Nanobody edits against ribosomal protein bS20

The target is small ribosomal subunit protein bS20 from an Omnitrophica bacterium: MPIKKSALKRMRSDKVRHQSNLSIKNDIKTRVKNLKGLILEKKADQARSALRDVISRLNKAAQKRVMHKNKASRTISRLTKAVSKSGTA

The starting nanobody, numbered sequentially along its chain, is: QVQLVESGGGLVQAGGSLRLSCAASGSISMIIDMGWYRQAPGKQRELVAAINLFGYIDYADSVKGRFTISRDNAKNTVYLQMNSLKPGDTAVYYCNLDDISGVDFEDYWGQGTQVTVSS

Predicted complex (target, then binder):
């Protein structure tokens, strides 16, 4: 029995959604890695700017349900605390 | 796709020591935070100690000076050295791992290990 066109469309749409979610997660990971590098190099102003960008991306991921709101909020809190403890010098 | 295995709990007299360990395995991408929470009967789960991706450590006020968290990054393992234990430390201790790209959209949790401190 041949596969219905509607089933094929759903299979393609699921793949596109999965790839989009993975892209969002990978983008956040890259930006967190950059933030870590800025902290280790003690570039406080750049680190604070990078942190704001990571927070924005985490909030957007939660809005798109790529990430649970509670996990995004918890990660934001943890990263913010970590940047604050790294000092501003 | 991540499993956390806690060990090292048990029964100990007040003033004694225990060392907990938690080994993470599976598809770990980037650990934001890893550490220990505890829950006593009838109480909410509370933070005990955690290490973030920068190596900074956060302790609950009630355990500062008595507990020491450490991490072996090569083994994705955290340890909790618990000294000068008090009956109020009695709880189930849970390992927690916050991985940035977690598949199920939540942190990973271990099954818990019982710590009982007798007077």
């Amino acid at each position: 029995m041949p596969i219905k066109k509607s089933a094929l469309k759903r299979m393609r749409s699921d793949k596109v959604r999965h790839q989009s979610n993975l892209s969002i997660k990978n983008d956040i990971k890259t930006r967190v890695k950059n933030l870590k590098g800025l902290i280790l190099e003690k570039k406080a102003d750049q680190a604070r700017s990078a942190l704001r960008d990571v927070i924005s991306r985490l909030n957007k991921a939660a809005q798109k349900r790529v990430m649970h709101k509670n996990k995004a909020s918890r990660t934001i809190s943890r990263l913010t605390k970590a940047v604050s403890k790294s000092g501003t010098a | 796709q991540v499993q956390l295995v806690e060990s090292g709990g048990g029964l100990v007299q007040a003033g004694g020591s225990l060392r907990l360990s938690c080994a993470a395995s599976g598809s770990i991408s980037m650990i934001i935070d890893m550490g220990w929470y505890r829950q006593a009967p009838g109480k909410q789960r509370e933070l005990v100690a955690a290490i973030n991706l920068f190596g900074y450590i956060d302790y609950a006020d009630s355990v500062k000076g008595r507990f020491t968290i450490s991490r072996d990054n090569a083994k994705n393992t955290v340890y909790l050295q618990m000294n000068s234990l008090k009956p109020g430390d009695t709880a189930v201790y849970y390992c927690n791992l916050d991985d940035i790209s977690g598949v199920d959209f939540e942190d990973y949790w271990g099954q818990g290990t019982q710590v009982t401190v007798s007077s």

All structures and binding effects described here come from predictions, and none from measurements.

What does G102E do? Gly102, in the binder's CDR3, only grazes the target's Lys25 and Lys71. The variant is expected to be about as strong a binder as the starting design, which remains the reference. Glu102 brushes Lys25 without forming a salt bridge, so its charge probably adds little.

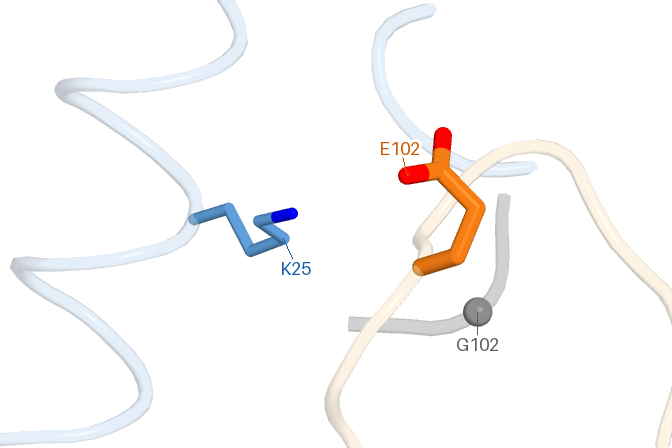
G102E near the target's Lys25, with the old side chain gray, the new one orange and target residues blue. Each close-up shows one of several predicted models, with close polar atoms joined by dashes; the description keeps to bonds found in a majority of the models.

How does D98S fare? Asp98, in CDR3, forms salt bridges with the target's Lys71 and Arg78 and a hydrogen bond with Thr75. The variant is expected to be a weaker binder and is dropped. Its placement on the target is uncertain, but the shorter, neutral serine presumably cannot replace those charge pairs.

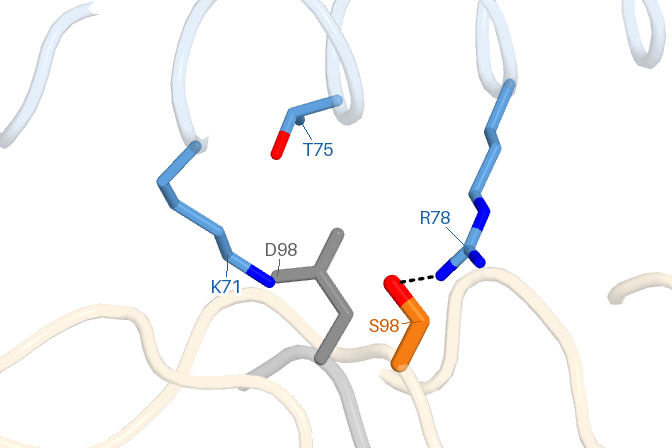
D98S with the target's Lys71, Thr75 and Arg78.

What comes of D33E? Asp33, in CDR1, lies against the target's Arg78 and forms a salt bridge with it. A stronger binder is expected, and this becomes the reference. Glu33 keeps the same contacts, while the binder's Ile32 loses touch with the target's Thr75. The longer side chain may meet the arginine more comfortably, though the contacts alone do not explain the gain.

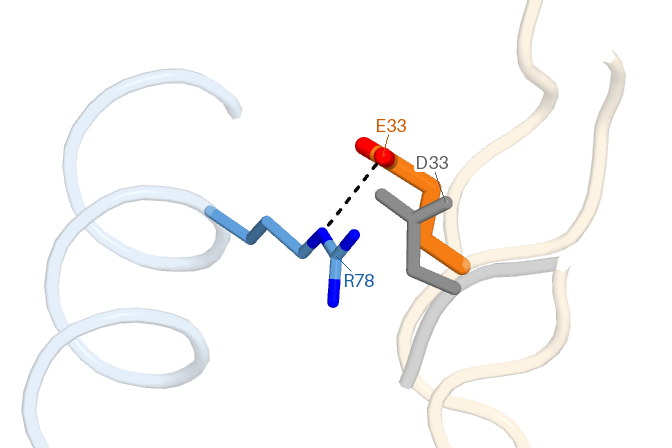
D33E beside the target's Arg78.

What happens with D107M? Asp107, in CDR3, pairs with the target's Lys71, Arg74 and Arg78. This step is expected to give a weaker binder, so the reference stands. Met107 rests against Arg74 but has no charge to offer. The binder's Asp98 picks up a salt bridge to Arg74, apparently too little to compensate.

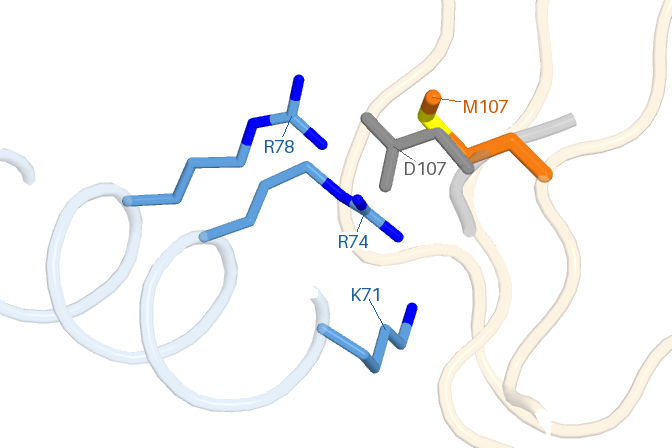
D107M with the target's Lys71, Arg74 and Arg78.

How do F54L + S101G act together? Phe54, in CDR2, sits against the target's Lys36, Ile39 and Ala82, while Ser101, in CDR3, has no lasting target contact. The pair is expected to make a stronger binder, and both edits enter the reference. Leu54 meets the target's Ile39, Leu40 and Ala82, and Gly101 makes no consistent contact. Leucine may fit this nonpolar patch better, but this step cannot separate the two edits.

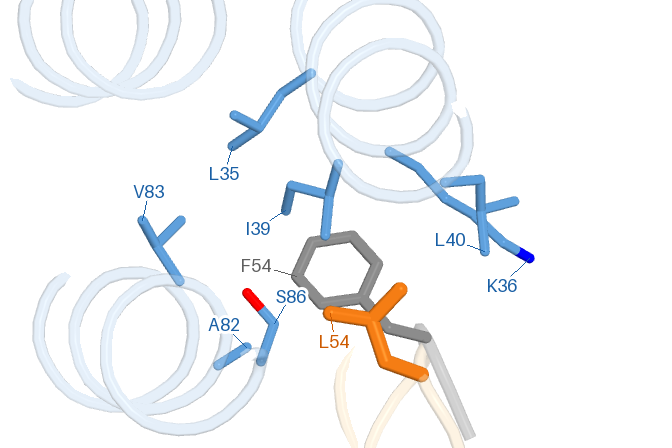
F54L among the target's Leu35, Lys36, Ile39, Leu40, Ala82, Val83 and Ser86.

What about D98K + G101A? Asp98 engages the target's Lys71, Thr75 and Arg78, whereas Gly101 has no regular partner. The result is expected to be a much weaker binder, and neither edit is kept. No reliable arrangement of the complex emerges. Repulsion between Lys98 and the basic target is a plausible cause, although Ala101 may contribute.

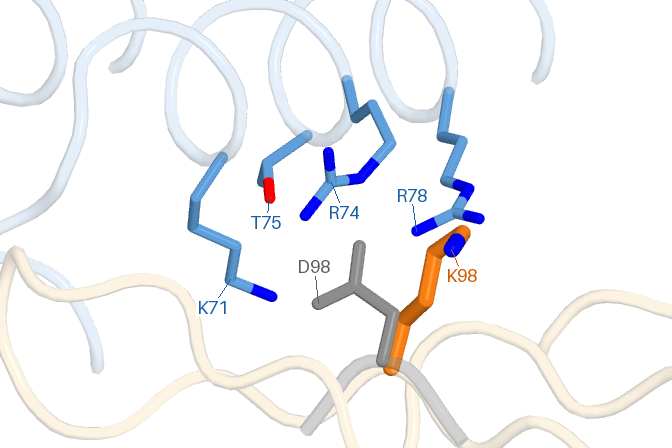
D98K, with the variant laid onto the earlier design's pose, by the target's Lys71, Arg74, Thr75 and Arg78.

Where does I32D + D99N lead? Ile32, in CDR1, leans on the target's Arg78 and Leu79, and Asp99, in CDR3, lightly touches Lys71. A much weaker binder is expected, and the pair is discarded. The new contacts cannot be determined with confidence. Putting a charge against Leu79 could be costly, as could removing one near Lys71, and either edit may be responsible.

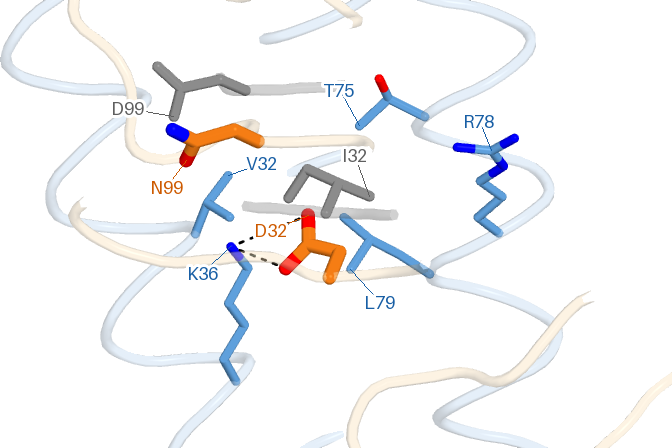
I32D + D99N, with the target's Val32, Lys36, Thr75, Arg78 and Leu79.

What is the effect of L54Q? Leu54 nestles against the target's Ile39, Leu40 and Ala82. With glutamine, the design is expected to be a weaker binder, so leucine stays. Gln54 touches Ile39 and Ser86 but leaves Leu40 and Ala82, suggesting that a polar amide covers this hydrophobic surface poorly.

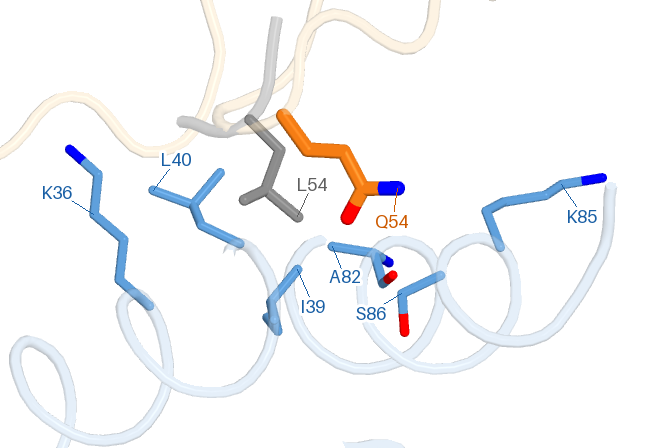
L54Q among the target's Lys36, Ile39, Leu40, Ala82, Lys85 and Ser86.

How does D98Y compare? Asp98 links the target's Lys71 and Arg78 through salt bridges and hydrogen-bonds to Thr75. The tyrosine variant is expected to be a much weaker binder and is set aside. Tyr98 lies against Arg74 and Thr75 and retains a hydrogen bond to the threonine, but the salt bridges vanish. The binder's Ile32 and Leu53 also leave the target's Leu79, so bulk probably adds to the cost of the lost charge.

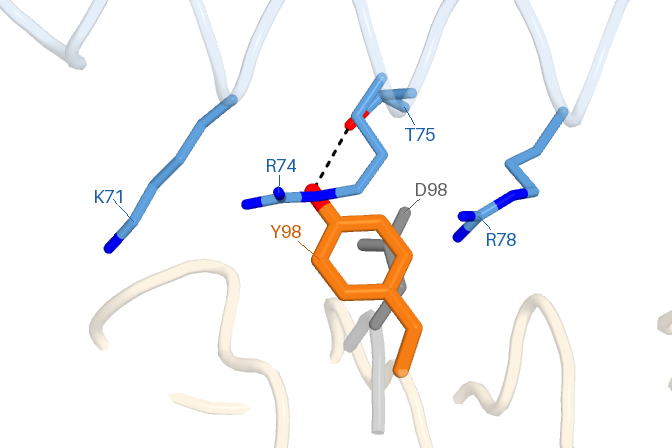
D98Y with the target's Lys71, Arg74, Thr75 and Arg78.

What follows from L53E? Leu53, in CDR2, contacts the target's Lys36 and Leu79. This edit is expected to yield a much weaker binder and is not kept. Glu53 gains a salt bridge to Lys36 but gives up Leu79, and the binder's Leu54 loses the target's Ala82. Nonpolar packing here seems to be worth more than a new charge pair.

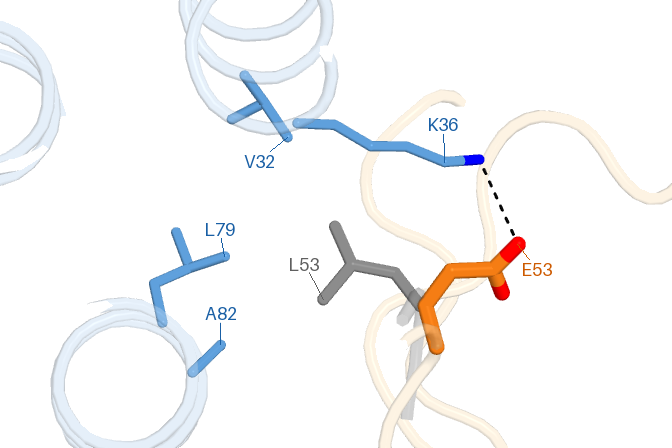
L53E with the target's Val32, Lys36, Leu79 and Ala82.

What does L54F do with Gly101 in place? Leu54 touches the target's Ile39, Leu40 and Ala82. The design is expected to be a weaker binder, leaving the reference unchanged. Phe54 returns to Lys36, Ile39 and Ala82 and misses Leu40. This isolates a benefit of leucine, whose branched shape probably suits the patch better than a flat ring.

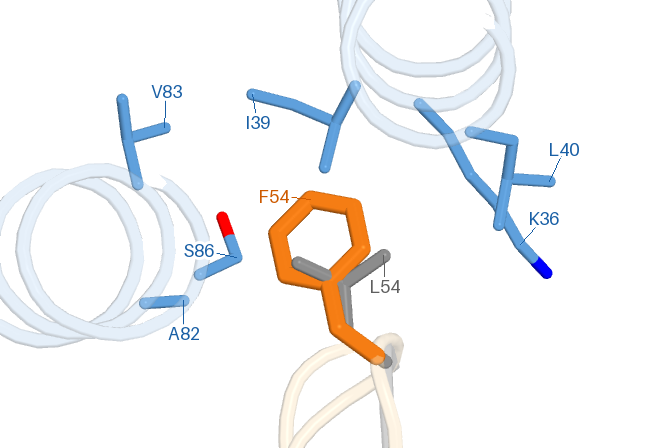
L54F among the target's Lys36, Ile39, Leu40, Ala82, Val83 and Ser86.

And D107A? Asp107 forms salt bridges with the target's Lys71, Arg74 and Arg78. Alanine is expected to make a weaker binder, so aspartate is retained. Ala107 hardly reaches Arg74, and the binder's Asp98 pairs with that arginine while losing its hydrogen bond to Thr75. Since both small and large neutral replacements fall short, charge is probably what matters.

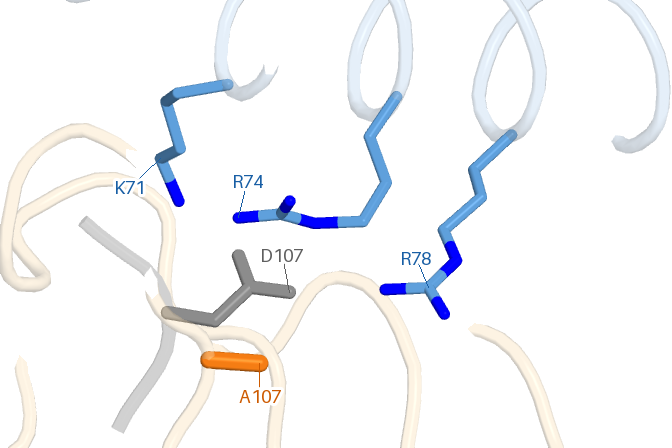
D107A with the target's Lys71, Arg74 and Arg78.

What does D98N bring? Asp98 sits against the target's Arg78 and bonds with it, Lys71 and Thr75. The variant is expected to be a much weaker binder and is dropped. Its position on the target is unresolved. Asparagine is nearly the same shape as aspartate, which points to the missing charge as the cause.

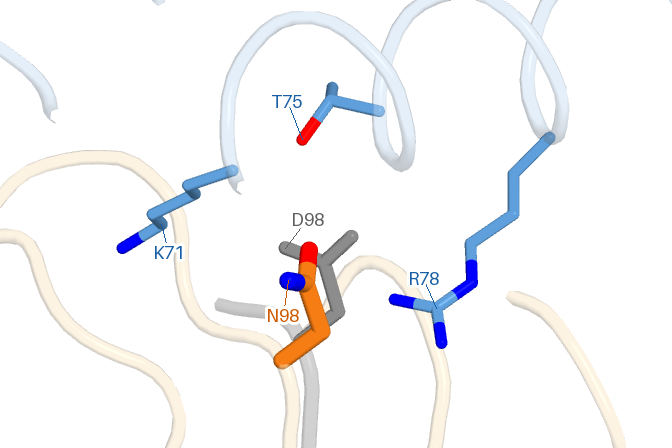
D98N with the target's Lys71, Thr75 and Arg78.

How does L53V turn out? Leu53 rests on the target's Lys36 and Leu79. A much stronger binder is expected, and this design becomes the reference. Val53 contacts the target's Val32, and the nanobody shifts. Its Asn52 gains a hydrogen bond to the backbone of the target's Arg78, while its Leu54 trades the target's Leu40 for Leu35 and Lys36. A smaller side chain that is still nonpolar may let CDR2 settle more snugly.

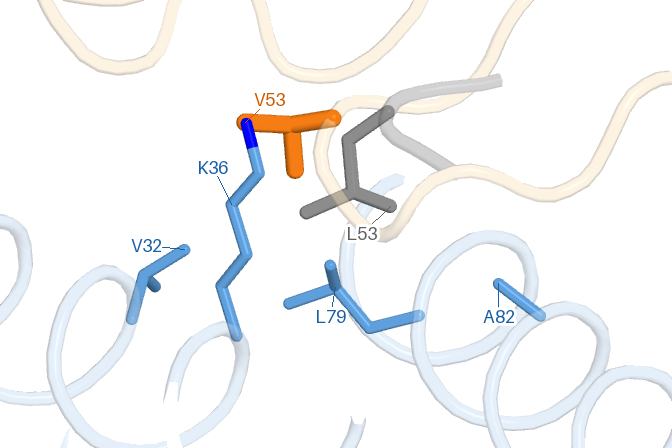
L53V with the target's Val32, Lys36, Leu79 and Ala82.

What does D98N do alongside Val53? In this reference, Asp98 still engages the target's Lys71, Thr75 and Arg78. Once again the variant is expected to be a much weaker binder, and Asp98 stays. Asn98 hydrogen-bonds to Lys71 and Thr75 but loses Arg78, and the binder moves, taking its Ile32 off the target's Thr75 and Leu79. Neutral hydrogen bonds appear to be a poor substitute for the salt bridges.

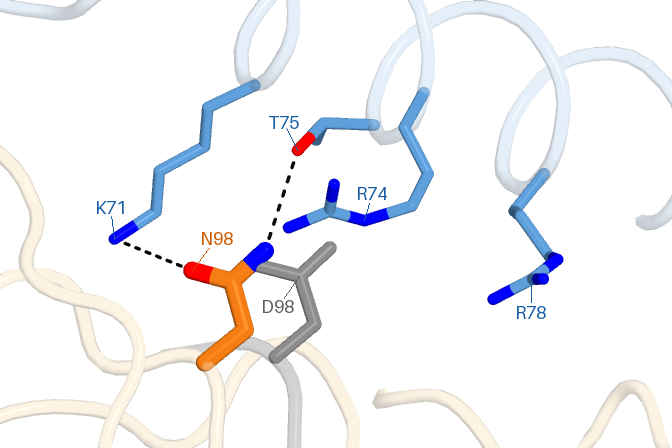
D98N with the target's Lys71, Arg74, Thr75 and Arg78.

What results from N52G + F105M? Asn52, in CDR2, touches the target's Ala82 and bonds to the backbone of Arg78. Phe105, in CDR3, lies against the target's His68, and its own backbone bonds to Arg74. Together the edits are expected to give a much weaker binder, and neither is kept. The nanobody repositions, leaving Gly52 without a stable contact and Met105 against the target's Lys25 and Met67. The binder's Leu54 also loses the target's Leu35, Leu79 and Ala82. Disturbed CDR2 packing may explain the decline, but neither edit is tested alone.

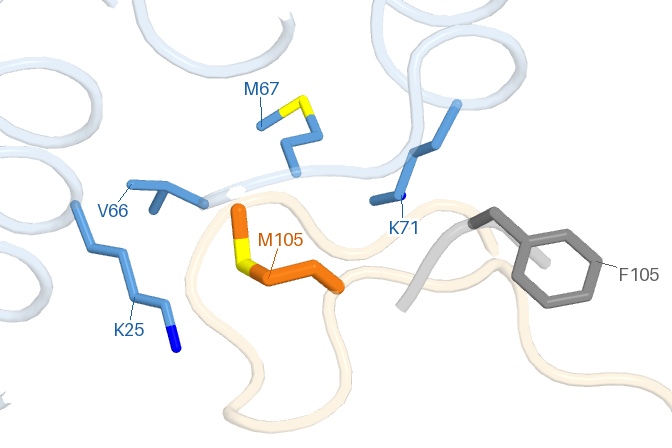
F105M, with the old binder laid onto the new pose, near the target's Lys25, Val66, Met67 and Lys71.

The best design overall carries D33E + L53V + F54L + S101G. It has a confidently modelled interface and is expected to be a much stronger binder than the starting nanobody. Its sequence is: QVQLVESGGGLVQAGGSLRLSCAASGSISMIIEMGWYRQAPGKQRELVAAINVLGYIDYADSVKGRFTISRDNAKNTVYLQMNSLKPGDTAVYYCNLDDIGGVDFEDYWGQGTQVTVSS

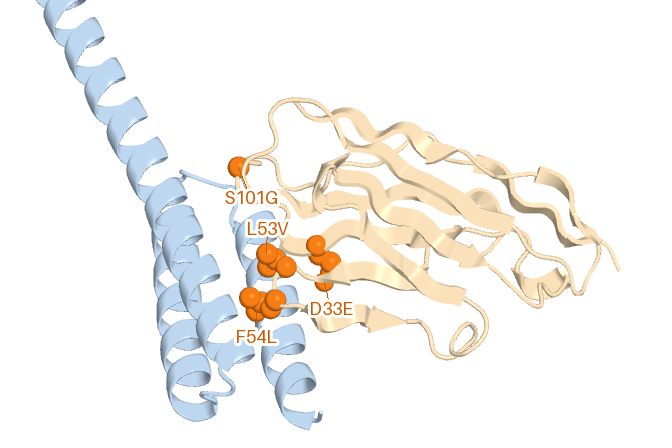
The final complex, with the target pale blue, the binder pale orange and side chains that differ from the start as orange spheres.

What does this target want from a binder? The predictions favor acidic side chains facing its basic cluster of Lys71, Arg74 and Arg78: glutamate at binder position 33 and aspartate at 98 and 107. Asp98 looks especially hard to replace.

They also favor aliphatic side chains in CDR2, with a compact Val53 against the target's Val32, and Leu54 against its Leu35, Lys36, Ile39, Leu79 and Ala82. The binder's Ile32, Asn52 and Phe105 make modelled contacts worth preserving, although each is changed only as part of a pair, and Gly101 has no demonstrated benefit of its own.

The predictions argue against removing the charge at binder positions 98 or 107, placing glutamine or phenylalanine at 54, or placing glutamate at 53. Even on so basic a target, an added acid brings no expected gain when it merely grazes a lysine, and an expected loss when it displaces nonpolar packing.